Side-chain replacements in a minibinder against a Saprospirales NifU family protein

The starting design is a 91-residue minibinder modelled against a largely helical surface of a NifU family protein from Saprospirales.

Target sequence, possibly a single domain of the protein: MSTAEKNDLLQKIDTALNDVRPHLKVDGGNVEVVDITDDNIVKIKWVGTCVNCNMSEMTMRAGIEQTLRNKIPEIQSVEAINGLTIQNHP

Starting binder sequence: SLMMEAFYNKLISMAKAGIPIDSIKFHFRAFPYLFFKNVESLEQLEEFKKFLERLKEGLKKELSGENLKEMLETFAKVEEEVAYYEEKFKQ

Folding the sequences together gives this model.
Amino acid sequence: MSTAEKNDLLQKIDTALNDVRPHLKVDGGNVEVVDITDDNIVKIKWVGTCVNCNMSEMTMRAGIEQTLRNKIPEIQSVEAINGLTIQNHP
Amino acid sequence: SLMMEAFYNKLISMAKAGIPIDSIKFHFRAFPYLFFKNVESLEQLEEFKKFLERLKEGLKKELSGENLKEMLETFAKVEEEVAYYEEKFKQ
């Protein structure tokens, strides 16, 4: 896709993530969009500290993916470029 | 499973804490979404149905009014998807 099309799509994704942010903040986390591939795979970055995230990377990523695909049907999937910081009990 | 139990406890805790229903629904929907992407058998569907019923009964104890109505509608949508996969696996 063209650079202009990619930038427009990234803006749409960033706006759509605002619908997710209140739900992530329940666990102390946040998210940023980093990129979208030519195959419409959204790359995100976990931000913040997810202290009690309950097996959560898969389920939080899934929730984001579901929300984004509902709003932007051409999105294929969501992948994170980093891991959640989950604090295990010492 | 440990994953199902942790998920159950999280949702119940959110309901008890008065977390807004839209956040409870967001966190609820993620598990069915992942389940359906990976489901391979009627046996897995039956186990998932049992879990859904247990979770629904637990949330009924903690939610009321419009919040409960919205949560039950969300369960109904997931239950429809279970039925779709049941038909798919039956051939």
């Amino acid at each position: 896709m063209s650079t202009a099309e990619k930038n427009d799509l990234l803006q749409k994704i960033d706006t759509a993530l605002n619908d997710v942010r209140p739900h992530l903040k329940v666990d102390g986390g946040n998210v940023e969009v980093v990129d979208i591939t030519d195959d419409n795979i959204v790359k995100i970055k976990w931000v913040g500290t997810c202290v009690n995230c309950n097996m959560s990377e898969m389920t939080m990523r899934a929730g984001i993916e579901q929300t984004l695909r509902n709003k932007i049907p051409e999105i294929q999937s969501v992948e994170a470029i980093n891991g959640l910081t989950i604090q295990n009990h010492p | 499973s440990l994953m199902m139990e942790a998920f159950y406890n999280k949702l119940i805790s959110m309901a008890k804490a008065g977390i807004p229903i839209d956040s409870i629904k967001f966190h609820f929907r993620a598990f069915p979404y992942l389940f359906f992407k990976n489901v391979e058998s009627l046996e897995q569907l039956e186990e998932f149905k049992k879990f859904l019923e247990r979770l629904k009964e637990g949330l009924k104890k903690e939610l009321s009014g419009e919040n409960l109505k919205e949560m039950l509608e969300t369960f109904a949508k997931v239950e429809e998807e279970v039925a779709y996969y049941e038909e798919k696996f039956k051939q």

The binder's second helix supplies most of the interface. Its Ser23 and His27 hydrogen-bond to target His23, while its Phe26 lies against target Val20, His23 and Gly63. Further along, binder Ala30, Tyr33 and Leu34 cover the target helix running from Met58 to Arg69, and binder Lys37 forms a salt bridge with target Glu65. From the first helix, Ala6 meets target Met55 and Lys10 pairs with target Asp27, while the binder loop residue Ile19 rests on target Val26. All structures and outcomes described here are computed predictions, untested by experiment.

1. H27W is predicted to strengthen binding greatly relative to the starting design. Tryptophan keeps the histidine's hydrogen bond to the backbone of target His23 and adds packing against target His23, Leu24, Met55 and Met60. The larger indole ring probably fills a mostly hydrophobic site that histidine leaves underused. Binder Phe7 and Phe31 also reach target Thr59, and binder Lys10 bonds to the backbone of target Asn52. This variant becomes the incumbent, the best design so far and the basis for further replacements.

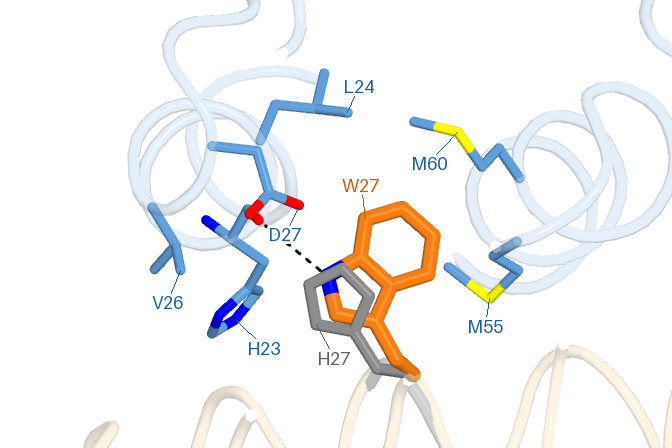
H27W beside target His23, Leu24, Met55 and Met60, with the old side chain gray, the new one orange and target residues blue. These views use one predicted model apiece and draw its polar contacts as dashes; the text counts only contacts that most of the models share.

2. M3Y+A30F is predicted to be strongly deleterious. In the incumbent, Met3 of the first helix contacts target Met58, and Ala30 of the second contacts target Thr59. The variant cannot be placed reliably on the target, so its contacts are unknown. Either aromatic ring might crowd the interface, but the pair does not separate their effects, and neither is retained.

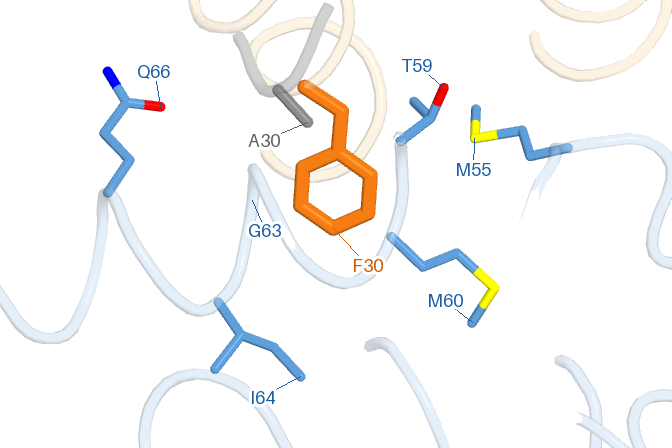
A30F with target Met55, Thr59, Met60, Gly63, Ile64 and Gln66.

3. The replacement K37Q is predicted to weaken binding. Glutamine still reaches target Glu65 from the second helix, but a neutral hydrogen bond takes the place of the salt bridge. The positive charge appears to contribute something that polarity alone cannot, and the incumbent keeps Lys37.

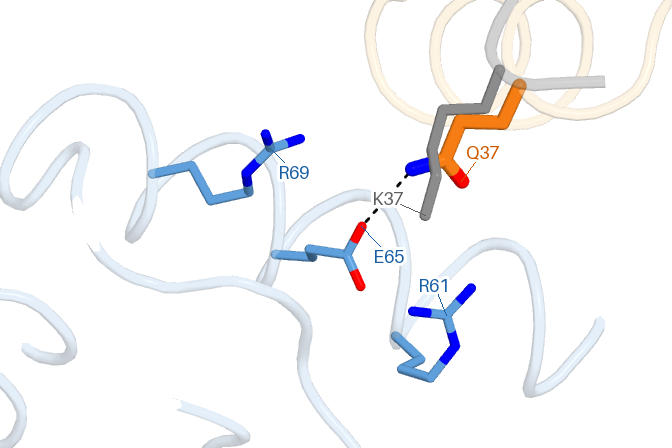
K37Q near target Arg61, Glu65 and Arg69.

4. Together, S23H+R29D are predicted to be beneficial. Like the serine, binder His23 lies against target His23 and hydrogen-bonds to it, but its ring also extends to target Pro22 and Val26. Binder position 29 only grazes target Gln66, whether as arginine or aspartate. The gain comes although binder Trp27 loses its backbone hydrogen bond and binder Ala30 loosens from target Thr59. Broader packing by the histidine is a plausible cause, though neither replacement is tested alone. Both pass into the new incumbent.

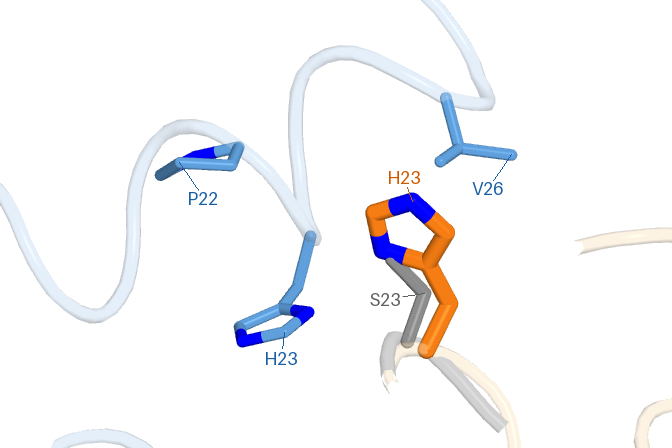
S23H with target Pro22, His23 and Val26.

5. On its own, A30F is predicted to weaken binding severely. Binder Ala30 lightly contacts target Thr59, Ala62, Gly63 and Gln66, and with phenylalanine there, no dependable binding arrangement emerges. The helices probably approach too closely to admit a ring, which could also account for variant 2. Alanine stays.

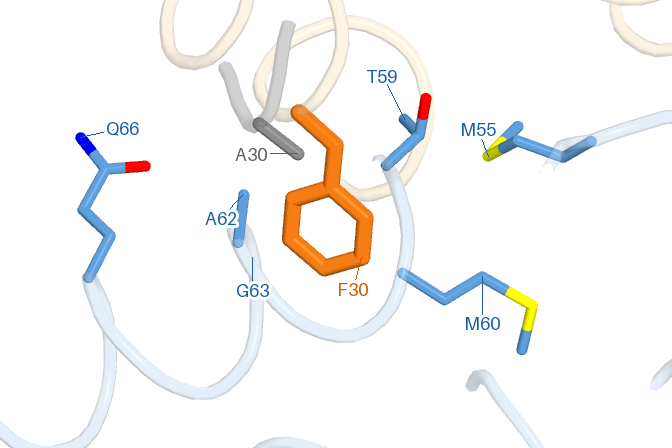
A30F among target Thr59, Ala62, Gly63 and Gln66.

6. For I19A+D29N, the predicted effect is deleterious, and the pair is discarded. Shortening binder Ile19 removes the loop's hydrophobic contact with target Val26, and binder His23 loses its contact with target Pro22. Binder Asn29 remains as marginal to target Gln66 as the aspartate. The lost packing suggests the loop replacement as the cause, without isolating it.

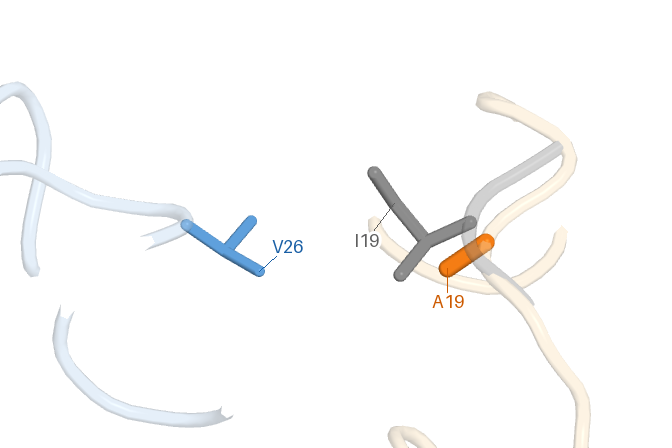
I19A opposite target Val26.

7. F31M is predicted to be neutral. Phe31, on the binder's second helix, sits against target Thr59, which methionine only brushes. Meanwhile, binder Met3 reaches target Ser56 and binder Trp27 regains its bond to the backbone of target His23. These small shifts may offset one another, and the incumbent is unchanged.

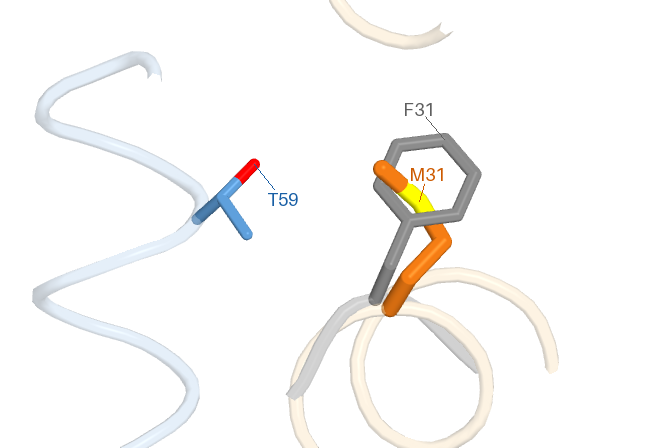
F31M beside target Thr59.

8. Predicted binding stays about the same with F26Y. Tyrosine preserves the ring's contacts with target Val20 and His23 and adds hydrogen bonds to target Thr67 and the Gly63 backbone. The hydrogen bond from binder Trp27 also returns. The new bonds may merely repay the cost of removing the hydroxyl from water, and Phe26 is retained.

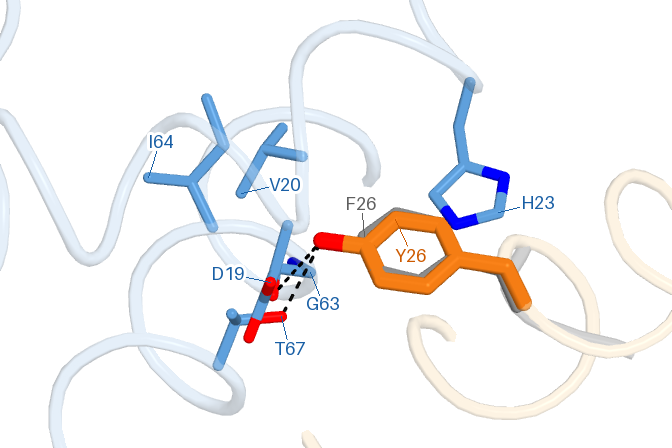
F26Y with target Val20, His23, Gly63 and Thr67.

9. W27R is predicted to be deleterious. Arginine forms a salt bridge with target Asp27 and still meets target Met60, but gives up the tryptophan's packing with target His23, Leu24 and Met55. Binder Phe7, Lys10 and Phe31 lose packing contacts too, while binder Phe26 and Ala30 regain some. An ion pair seems a poor substitute for a broad ring at this site, so Trp27 remains.

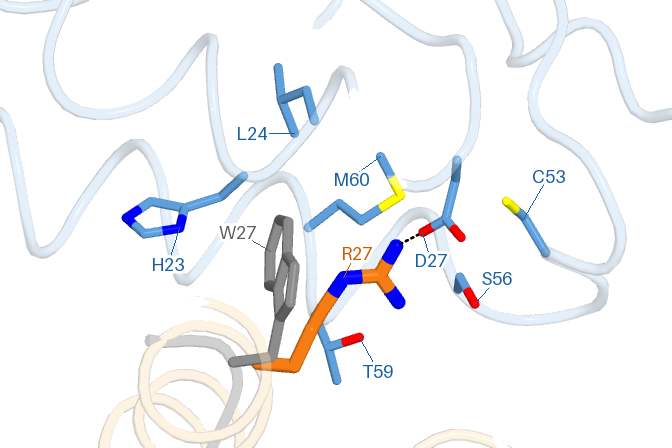
W27R among target His23, Leu24, Asp27 and Met60.

10. With K37R, the predicted effect is neutral. Arginine maintains the salt bridge to target Glu65 and adds a hydrogen bond to the backbone of target Gln76, but it also brings its charge close to target Arg69. Repulsion may cancel the added bond, and the incumbent keeps lysine.

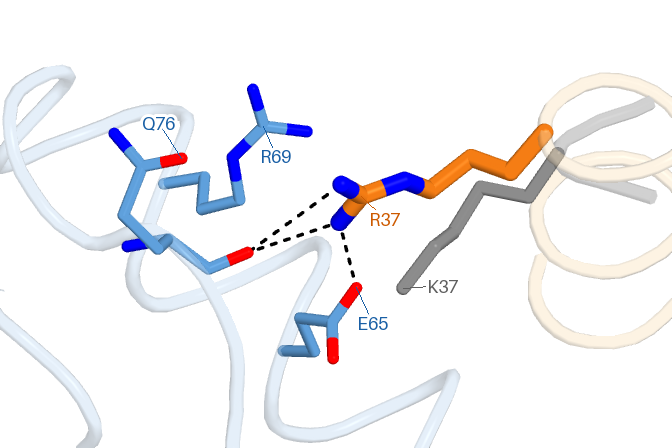
K37R with target Glu65, Arg69 and Gln76.

11. F26V is predicted to weaken binding sharply. The incumbent's Phe26 lies against target Val20 and His23, whereas the valine variant yields no trustworthy model of the complex. A short, branched side chain probably cannot span the same space, and valine is also less favorable in a helix. Since tyrosine is tolerated, the aromatic ring seems to be what matters. The replacement is dropped.

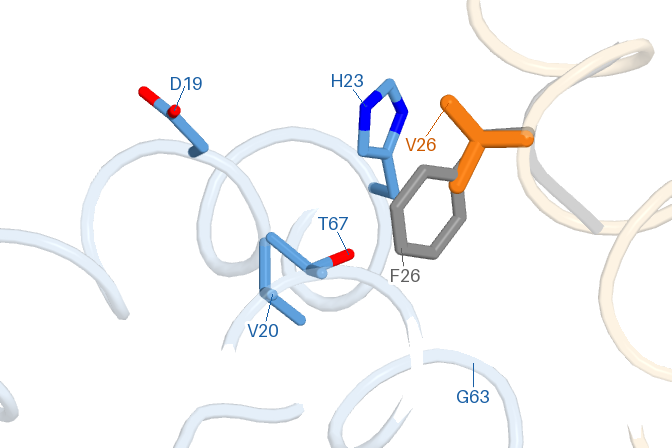
F26V superimposed on the incumbent's pose, near target Val20, His23, Gly63 and Thr67.

12. The combination D22G+D29N is predicted to be neutral and is not adopted. Before and after, binder positions 22 and 29 merely skim target His23 and Gln66, respectively, although binder Trp27 recovers its backbone hydrogen bond. Both second-helix positions appear peripheral, which supports the inference that I19A causes the loss in variant 6.

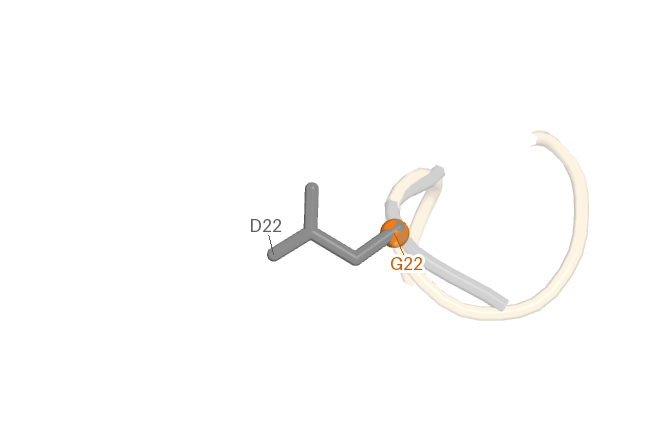
D22G, with no target residue near enough to be shown.

13. K10N+K37R is predicted to be highly deleterious. Binder Asn10 still contacts target Met55 and now lies against target Asn54, bonding to its backbone, but the salt bridge to target Asp27 is gone. Binder Ile19, His23 and Phe31 also lose contact with target Val26, Pro22 and Thr59, respectively. Binder Arg37 behaves as in variant 10, where it is neutral alone, so the loss of Lys10 is the likely cause. The incumbent stands.

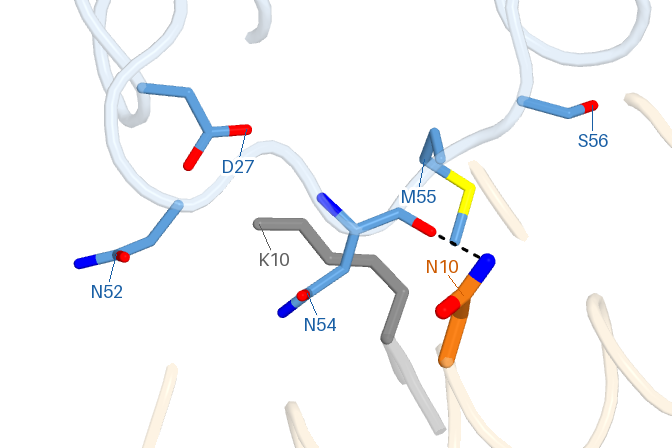
K10N near target Asp27, Asn52, Asn54 and Met55.

14. For D22L+K37E, the prediction is weaker binding. Binder Leu22, like the aspartate, has little contact with target His23. Binder Glu37 forfeits the salt bridge to target Glu65 and makes only a glancing contact with target Arg69. Charge reversal near an acidic partner is the likelier explanation and agrees with variant 3, although a contribution from leucine cannot be excluded. Neither is kept.

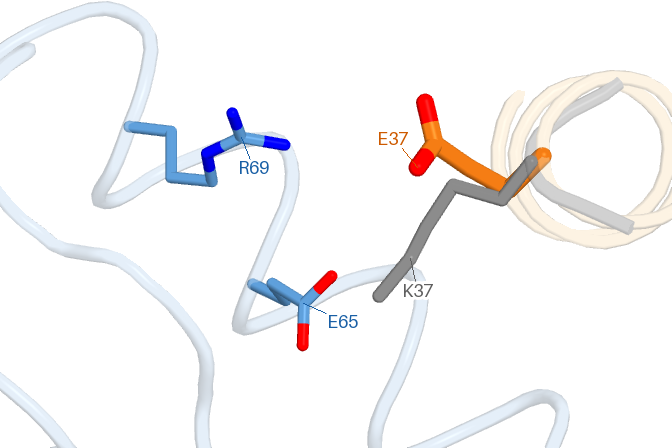
K37E beside target Glu65 and Arg69.

15. D22E is predicted to leave binding essentially unchanged. The longer acidic side chain still hardly reaches target His23. Binder Trp27 again recovers its backbone hydrogen bond, whose return in several neutral variants suggests that it adds little. The incumbent retains Asp22.

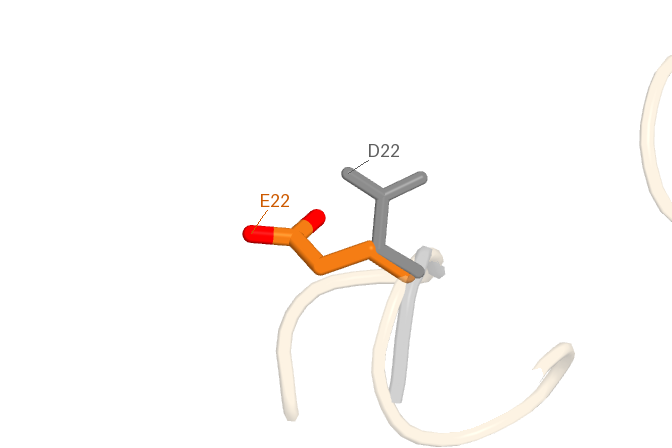
D22E, with no target residue within drawing distance.

16. The replacement K10R is predicted to be neutral. Arginine reproduces both the salt bridge to target Asp27 and the packing against target Met55. Set beside variant 13, this suggests that the position needs a long, positively charged side chain, with either residue serving. Lysine is kept.

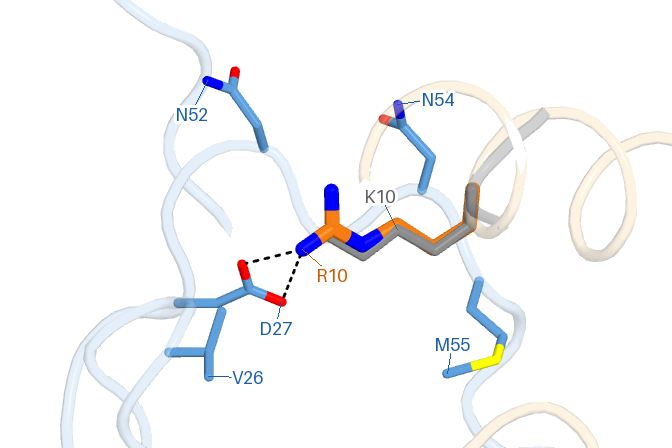
K10R with target Val26, Asp27, Asn52 and Met55.

17. A30D is predicted to weaken binding greatly and is rejected. Alanine fits beside target Thr59, Ala62, Gly63 and Gln66, but the aspartate variant has no reliably defined position on the target. As phenylalanine also fails here, limited space is a plausible common cause, perhaps compounded by the cost of burying a charge.

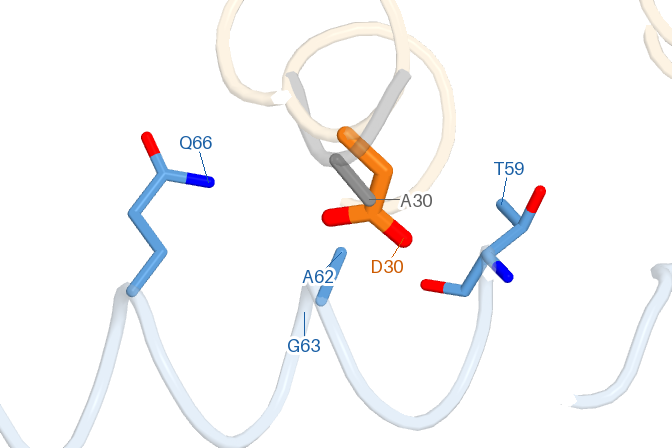
A30D among target Thr59, Ala62, Gly63 and Gln66.

The best design overall is variant 4, which carries S23H+H27W+R29D. Its interface is modelled with confidence, and it is predicted to bind far more strongly than the starting design.

Final binder sequence: SLMMEAFYNKLISMAKAGIPIDHIKFWFDAFPYLFFKNVESLEQLEEFKKFLERLKEGLKKELSGENLKEMLETFAKVEEEVAYYEEKFKQ

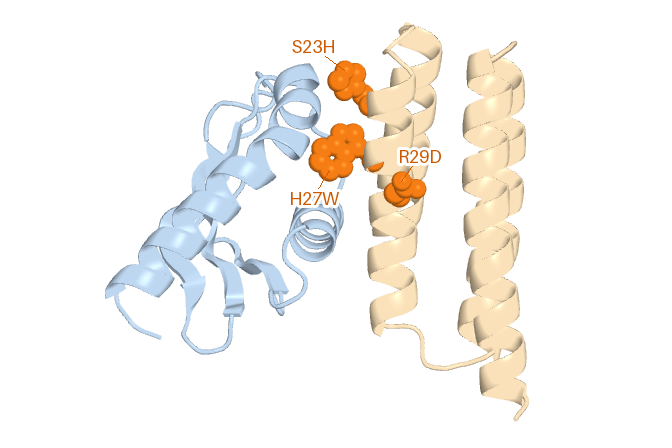
The final complex, with the target pale blue, the binder pale orange and the side chains of S23H+H27W+R29D as orange spheres.

Against this target, the predictions favor an aromatic center on the binder's second helix. Tryptophan at position 27 covers target His23, Leu24, Met55 and Met60, and phenylalanine or tyrosine at 26 covers target Val20 and His23. Binder His23 and Ile19 appear to extend this surface over target Val26, though both are varied only alongside other replacements. Lysine or arginine at binder positions 10 and 37 flanks the center with salt bridges to target Asp27 and Glu65, and position 30 is best left as a small alanine.

Binder Met3, Phe7, Tyr33 and Leu34 complete the modelled interface, but their individual contributions are untested. Position 31 accepts methionine, and positions 22 and 29 seem comparatively permissive. The predictions disfavor bulk or negative charge at position 30, loss of the ring at 26 or 27, and removal of the positive charge at 10 or 37, even when a hydrogen bond takes the place of the salt bridge.